Designing a nanobody against RelE

How does a binder grip a surface where charges surround a small greasy patch? This site on the bacterial addiction module toxin RelE sets basic and acidic helical side chains beside nonpolar ones, so both charge and shape need matching.

The target: MKRMQTVAETPTFARQVEKLLDEESKQELIEFLAENPLAGDEIPETGGVRKLRFAVPGRGKRGGARVIYYYLDDEIPLYALLIYPKNAKTDLTSDEKKAVRKLVRQLKEERKARK

The starting nanobody: EVQLLESGGGLVQAGDSLRLSCAASGRTSSIYAMGWFRQAPGKEREFVAAIIVSTDDTYYADSVKGRFTISRDNAKNTVYLQMNSLKPEDTAIYYCAADTEVDILRLFDPEGYAYWGQGTQVTVSS

This is the structural model for those sequences.
Amino acid sequence: MKRMQTVAETPTFARQVEKLLDEESKQELIEFLAENPLAGDEIPETGGVRKLRFAVPGRGKRGGARVIYYYLDDEIPLYALLIYPKNAKTDLTSDEKKAVRKLVRQLKEERKARK
Amino acid sequence: EVQLLESGGGLVQAGDSLRLSCAASGRTSSIYAMGWFRQAPGKEREFVAAIIVSTDDTYYADSVKGRFTISRDNAKNTVYLQMNSLKPEDTAIYYCAADTEVDILRLFDPEGYAYWGQGTQVTVSS
């Protein structure tokens, strides 16, 4: 039986994904992340945040999406942080990485507080 | 029911400085962050700078970092954008925005801000 990671959504991800994916595609993405938490490439200087390319059905070659998420281990949920159209931006800016690092630090502190 | 009023726009020459102001009124105690966005003709609205009210932490677009400074006056619920070393590429309508939800990732997304000013024009001639 395959282990499934719990996936949590940030409020930002939840709003972005509603605009970009239909419900079936969103479910497919969440299940993929739950089954494959290490599939994305790590983004340097983010404290372990990963990026994953996800095909958006019906969008052609411009319909791909970039998914930004954080996975540490099985003791906390995988956090879906951001999703945006691939053609809208290529990489996180320095200050976007700064914001993501602060969020990751908070999640790590929350994990420690549970033990 | 937050109202935002920008001021300070104008016509300047490249290399000049300009300071924008944004005064917030209404239910200002609910504001988590305030930001500046800009929109050039034919382009989408883009992030410029943001400040988190409780911490005064600041965030900038790469294109303005080192030239622009966002700051806040606690007593007046006013946010400023000091724009130094202006370039023709900075020409745009500048919008003040306010966000009431505690989510640091929303700072960079114009659709994440609930309240908007009407904008002030900044024109930088060469």
């Amino acid at each position: 039986m395959k282990r499934m990671q719990t996936v949590a959504e940030t409020p930002t991800f939840a709003r972005q994904v509603e605009k970009l994916l239909d419900e079936e595609s969103k479910q497919e993405l969440i299940e993929f992340l739950a089954e494959n938490p290490l599939a994305g490439d790590e983004i340097p200087e983010t404290g372990g945040v990963r990026k994953l390319r996800f095909a958006v059905p019906g969008r052609g070659k411009r319909g791909g999406a970039r998914v930004i998420y954080y996975y540490l281990d099985d003791e906390i949920p995988l956090y879906a942080l951001l999703i945006y159209p691939k053609n809208a931006k290529t990489d996180l800016t320095s200050d976007e990485k700064k914001a993501v690092r602060k969020l990751v630090r908070q999640l790590k502190e929350e994990r420690k507080a549970r033990k | 029911e937050v109202q935002l009023l920008e001021s300070g726009g104008g016509l300047v020459q490249a290399g000049d400085s300009l300071r924008l102001s944004c005064a917030a009124s209404g239910r200002t105690s609910s504001i988590y962050a305030m930001g500046w966005f800009r929109q050039a003709p034919g382009k989408e609205r883009e992030f410029v700078a943001a400040i988190i009210v409780s911490t005064d932490d600041t965030y900038y677009a790469d294109s303005v970092k080192g030239r622009f400074t966002i700051s806040r006056d606690n007593a007046k619920n006013t946010v400023y954008l000091q724009m130094n070393s202006l370039k023709p590429e900075d020409t745009a309508i500048y919008y003040c925005a306010a966000d009431t939800e505690v989510d640091i990732l929303r700072l960079f997304d114009p659709e994440g801000y609930a309240y908007w000013g009407q904008g002030t024009q900044v024109t930088v001639s060469s």

Every structure and binding change here is computed, not measured. Numbering runs sequentially along each chain. Substituted residues are always the binder's, and the partners they touch are the target's.

Thr58 makes a backbone hydrogen bond to target Lys98, Asp103 touches Pro11 and hydrogen-bonds to Thr12, and Phe108 lies against Asp95, Glu96 and Ala99. What does p.Thr58Ile/p.Asp103Asn/p.Phe108Leu do to affinity? Predicted affinity falls sharply, and no reliable pose emerges to show why. The start remains the running best.

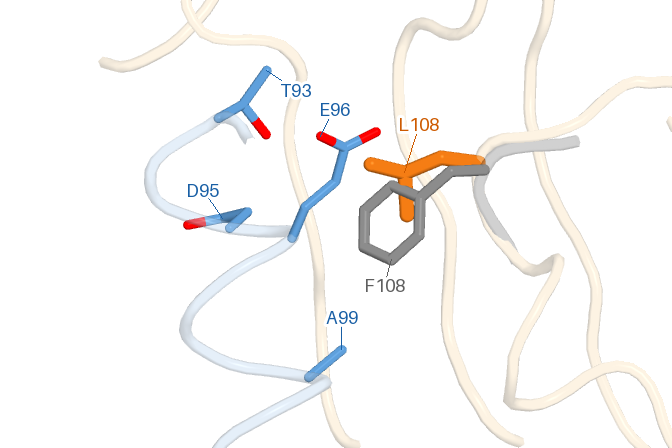
Here p.Phe108Leu is overlaid on the earlier pose, old side chain gray and new orange, with target Asp95, Glu96 and Ala99 in blue. The close-ups each come from a single predicted structure, whose polar contacts are dashed; the text follows the consensus of the predictions, so the two can differ.

Tyr59 rests on target Asp95, Lys98 and Ala99, sharing that helix with Phe108, while Leu105 nestles among Thr10, Thr12, Leu81, Leu82 and Leu103. Does p.Tyr59Glu/p.Leu105Gly/p.Phe108Arg outperform the running best? No, it is predicted to underperform badly. Its placement is uncertain, but stripping away hydrophobic packing is a plausible cause.

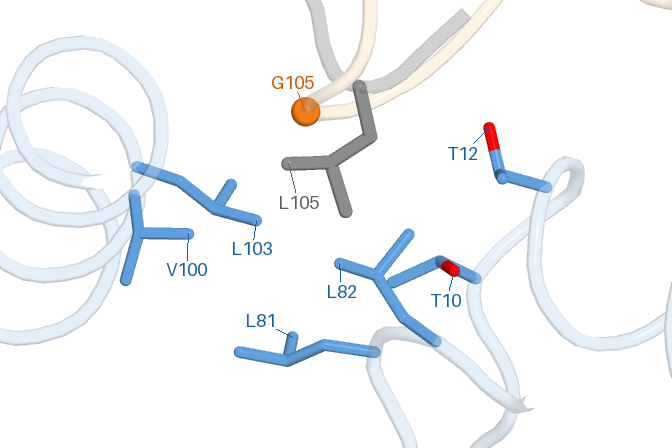
The earlier pose carries p.Leu105Gly near target Leu81, Leu82 and Leu103.

Thr100 has no lasting partner, and Ile104 touches target Ala99 and Lys102. How would you describe the impact of p.Thr100Arg/p.Ile104Val? Positive, by prediction, and this becomes the running best. Arg100 also lacks a steady partner, Val104 keeps only Ala99, and binder Leu105 gains target Val100. Perhaps valine lets the loop settle, though neither substitution is tested alone.

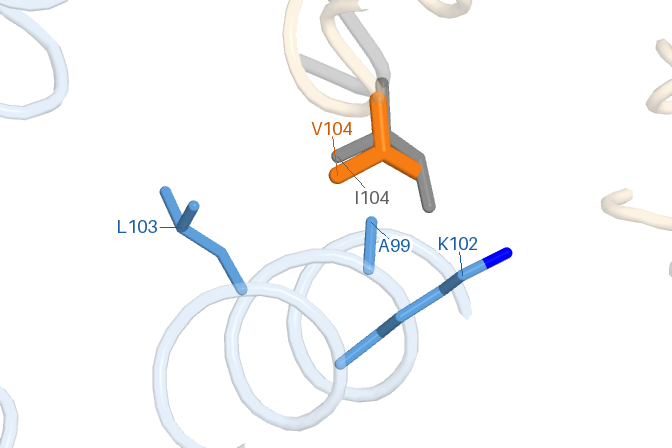
Target Ala99, Lys102 and Leu103 appear with p.Ile104Val.

Asp57 and Asp109 form salt bridges with target Lys102 and Arg15, respectively. Does p.Asp57Tyr/p.Asp109Asn leave binding better or worse? Far worse in the model, with no dependable pose. Neutralizing both acids probably costs those bridges.

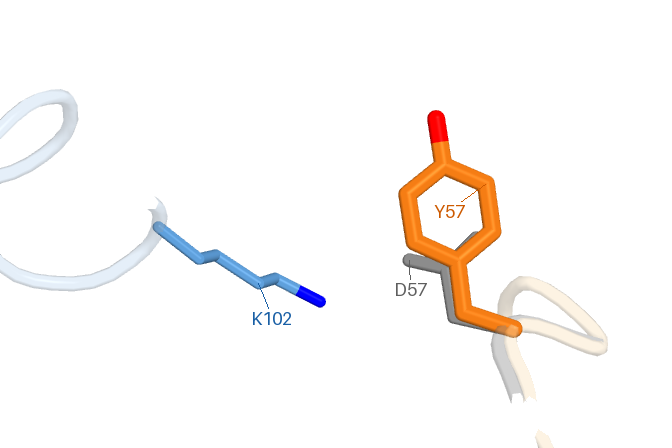
On the earlier pose, p.Asp57Tyr is shown with target Lys102.

Thr55 grazes target Lys102, Asp103 hydrogen-bonds to Thr12's backbone and side chain, and Asp109 pairs with Arg15. What does p.Thr55Pro/p.Asp103Met/p.Asp109Glu do to binding? It severely impairs predicted binding. The geometry is unresolved, but methionine is unlikely to replace aspartate's hydrogen bonds.

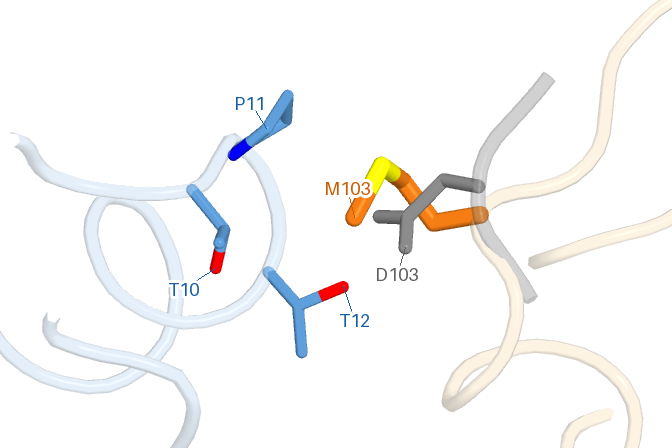
Target Thr10, Pro11 and Thr12 accompany p.Asp103Met.

Tyr59 lies along the target's Asp95 helix, Arg106 bonds to Thr12 through its own backbone while sitting near Arg15, and Gly112 brushes Arg15. Would ordering p.Tyr59Ile/p.Arg106Thr/p.Gly112Thr give you a better binder? No, a much worse one is expected. It cannot be placed reliably; losing tyrosine's broad ring may contribute.

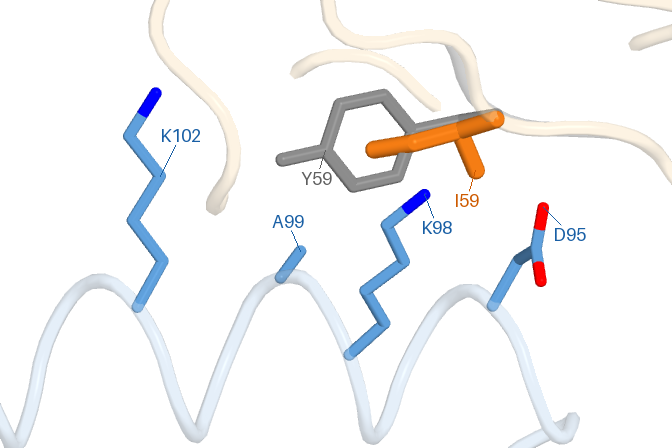
An overlay on the earlier pose shows p.Tyr59Ile with target Asp95, Lys98 and Ala99.

Val104 and Phe108 both touch target Ala99, and Asp109 pairs with Arg15. How does affinity respond to p.Val104Phe/p.Phe108Arg/p.Asp109Trp? Computed affinity drops steeply, leaving the pose in doubt. Crowding and a lost salt bridge could both matter.

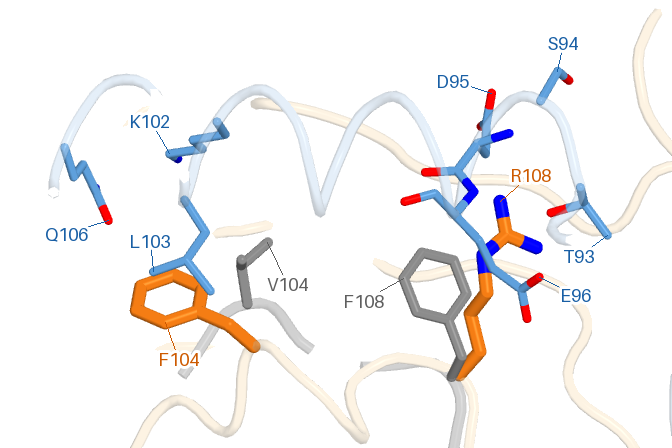
The earlier pose carries p.Val104Phe/p.Phe108Arg, with target Asp95, Glu96, Lys102 and Leu103.

Leu105 occupies the target's leucine patch, and Asp109 holds Arg15. Does p.Leu105Phe/p.Asp109Asn beat the running best? No, it is predicted to fall far short. Phe105 keeps Thr12, Leu81, Leu82 and Val100 but loses Thr10 and Leu103, while Asn109 has no stable partner. Binder Asp62 and Glu111 lose packing against target Thr93 and Lys19, respectively, and binder Arg106 loses its Thr12 bond. The larger ring, the missing charge or both may shift the interface.

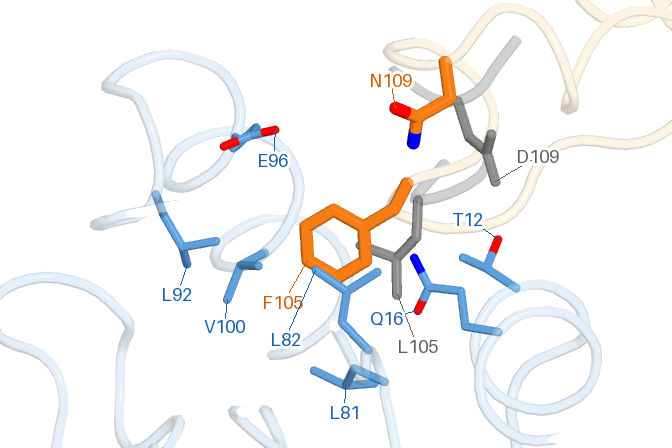
Target Thr12, Leu81, Leu82 and Val100 are drawn with p.Leu105Phe/p.Asp109Asn.

Ile52 just reaches target Lys102, and Phe108 covers Asp95, Glu96 and Ala99. What impact would you expect from p.Ile52Tyr/p.Phe108Gly? Strongly negative, the model says. No trustworthy pose results, but glycine presumably leaves the ring's space empty.

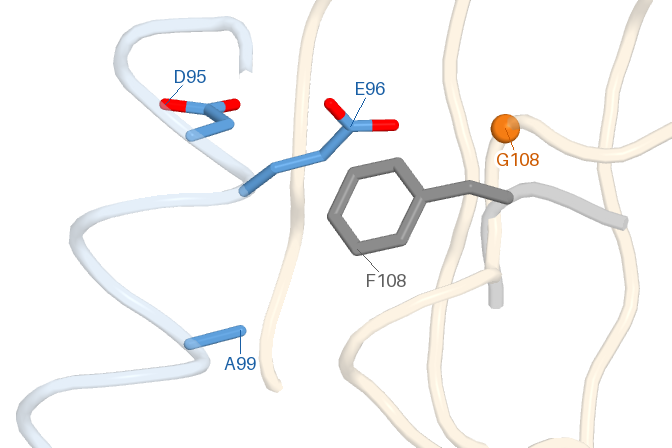
Here p.Phe108Gly appears with target Asp95, Glu96 and Ala99.

Asp103 bonds to target Thr12, Glu111 leans on and pairs with Lys19, and Gly112 skims Arg15. Is binding better or worse with p.Asp103Glu/p.Glu111Thr/p.Gly112Lys? Much worse, as computed, with uncertain contacts. Glutamate may overreach Thr12, threonine cannot form a salt bridge, and lysine may repel Arg15.

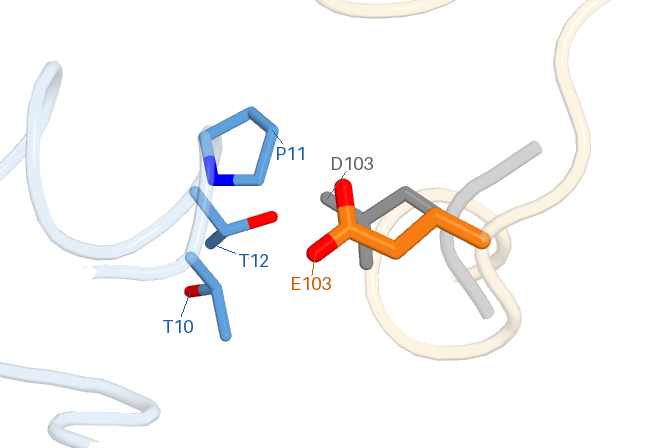
This view shows p.Asp103Glu with target Thr10, Pro11 and Thr12.

Tyr59 meets the target's Asp95 helix, Leu105 its leucine patch, and Gly112 the edge of Arg15. What happens to binding with p.Tyr59Lys/p.Leu105Thr/p.Gly112Thr? Modelled binding suffers heavily. The arrangement is unclear, though threonine seems too short and polar for that patch.

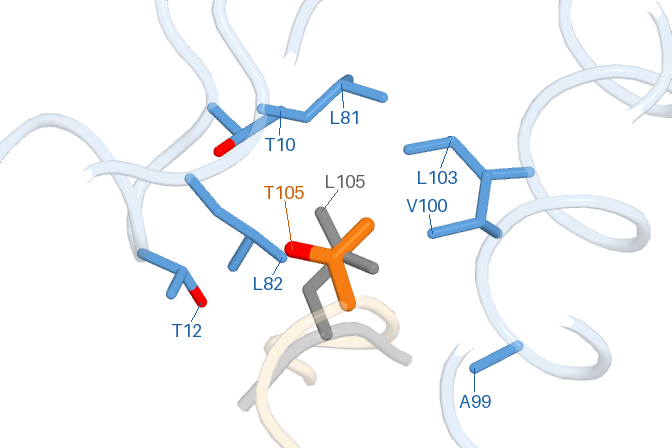
Overlaid on the earlier pose, p.Leu105Thr appears with target Leu81, Leu82, Val100 and Leu103.

Phe108 presses on the target's Asp95 helix, while Asp109 pairs with Arg15 and Gly112 grazes it. Would p.Phe108Ser/p.Asp109Val/p.Gly112Arg buy you a better binder? No, the prediction is a far weaker one without a settled pose. Lost packing and repulsion from Arg15 are reasonable suspects.

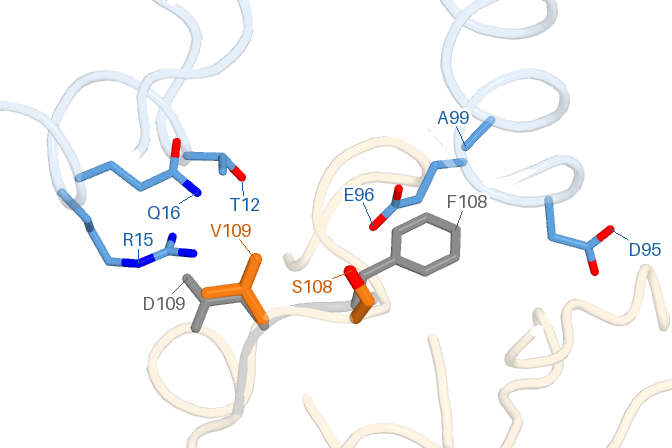
The earlier pose carries p.Phe108Ser/p.Asp109Val, with target Arg15, Asp95, Glu96 and Ala99.

Arg106 makes its backbone bond to target Thr12 and lies near Arg15, which Gly112 lightly touches. How does p.Arg106Gly/p.Gly112Ala affect affinity? Predicted affinity rises, and both substitutions carry forward. Gly106 keeps the bond and Ala112 still brushes Arg15, although binder Leu105 loses target Thr10. Relief of repulsion between the arginines is a likely reason, but alanine may contribute.

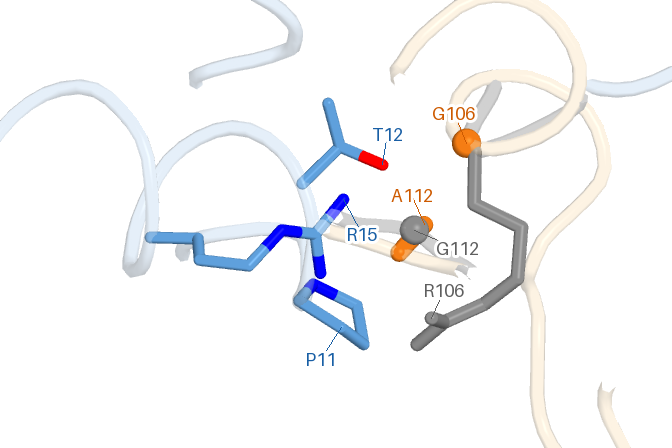
Target Pro11, Thr12 and Arg15 accompany p.Arg106Gly/p.Gly112Ala.

Tyr59 and Phe108 share target Asp95 and Ala99, and Leu105 sits against the leucine patch. Does p.Tyr59His/p.Leu105Ser/p.Phe108Arg outdo the running best? No, it trails far behind in the model. With no convincing pose, we can only infer that polar replacements weaken the packing.

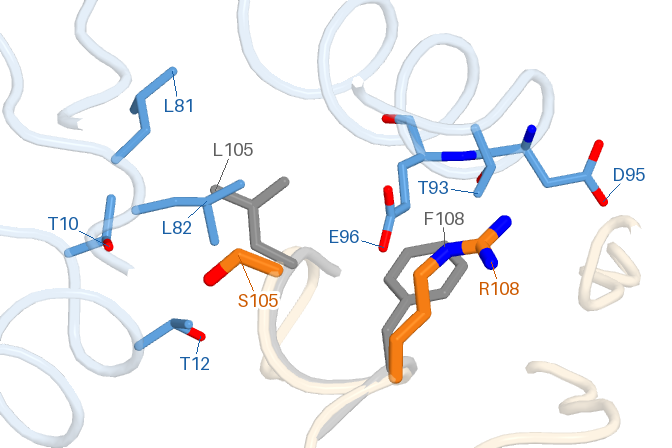
On the earlier pose, p.Leu105Ser/p.Phe108Arg appears with target Leu81, Leu82, Asp95 and Glu96.

Asp103 touches target Pro11 and, like Gly106, bonds to Thr12; Val104 meets Ala99. How would you judge p.Asp103Asn/p.Val104Ile/p.Gly106Lys? Its predicted impact is very negative, and its pose unreliable. Earlier designs accommodated isoleucine at 104 and a positive charge at 106, which casts suspicion on Asn103 without isolating it.

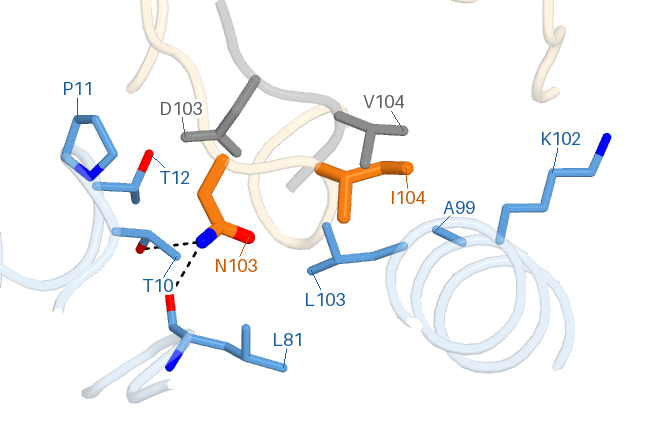
Here p.Asp103Asn/p.Val104Ile is drawn with target Pro11, Thr12, Ala99 and Lys102.

Glu101 and Val102 have no regular partners, while Glu111 rests against target Lys19 in a salt bridge. Does p.Glu101Ile/p.Val102Asn/p.Glu111Asp bind better or worse than the running best? Better, by prediction, so all three are kept. Ile101 reaches target Pro11, Asn102 stays unengaged, and Asp111 retains the bridge without the packing. The new nonpolar contact may help, though credit cannot be divided.

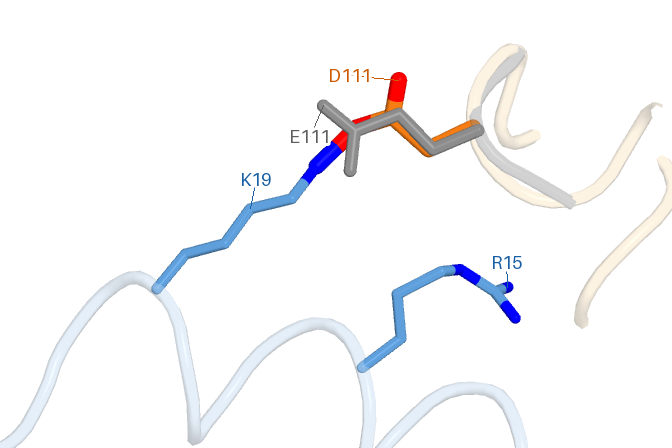
Target Arg15 and Lys19 are shown with p.Glu111Asp.

Tyr59 and Phe108 lie on the target's Asp95 helix, and Gly106 bonds to Thr12. What does p.Tyr59Leu/p.Gly106Val/p.Phe108Tyr do to binding? It greatly impairs computed binding. No firm contacts emerge to explain the loss.

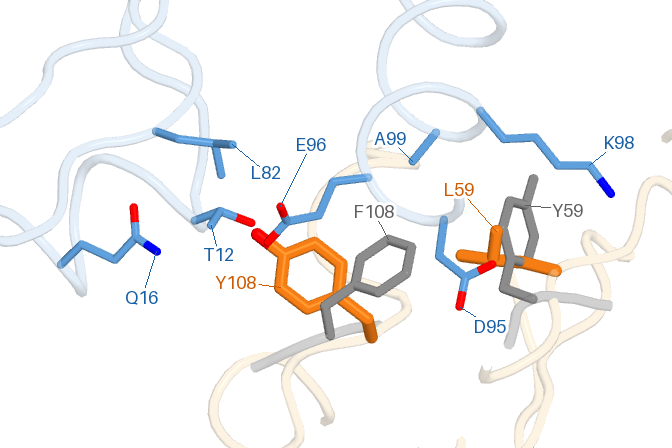
This view shows p.Tyr59Leu/p.Phe108Tyr with target Asp95, Glu96, Lys98 and Ala99.

The best design overall carries p.Thr100Arg/p.Glu101Ile/p.Val102Asn/p.Ile104Val/p.Arg106Gly/p.Glu111Asp/p.Gly112Ala. It is predicted to bind far better than the start, through a confidently modelled interface.

Its sequence: EVQLLESGGGLVQAGDSLRLSCAASGRTSSIYAMGWFRQAPGKEREFVAAIIVSTDDTYYADSVKGRFTISRDNAKNTVYLQMNSLKPEDTAIYYCAADRINDVLGLFDPDAYAYWGQGTQVTVSS

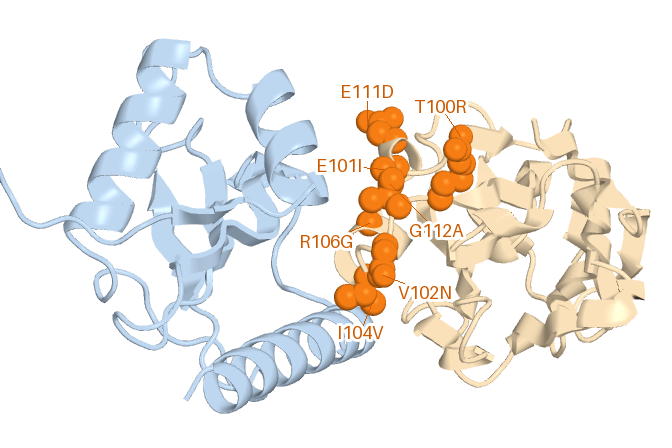
The final complex shows the target in pale blue and the binder in pale orange, with changed side chains as orange spheres.

So what does RelE want from a binder? In the CDR3 loop, the predictions favor Leu105 against the target's leucine patch, Phe108 on its Asp95 helix, Asp103 bonding to target Thr12, and acids at 109 and 111 facing target Arg15 and Lys19. Elsewhere, binder Tyr59 adds aromatic packing, binder Asp57 and Lys65 pair with target Lys102 and Asp95, and binder Thr58, Tyr60 and Asp62 supply hydrogen bonds.

The predictions also favor isoleucine at binder position 101, valine at 104, glycine at 106 and alanine at 112, although each arrives alongside other substitutions. With the same caution, they argue against replacing either aromatic ring, resizing Leu105, altering Asp103, neutralizing the paired acids, or bringing positive charge near target Arg15.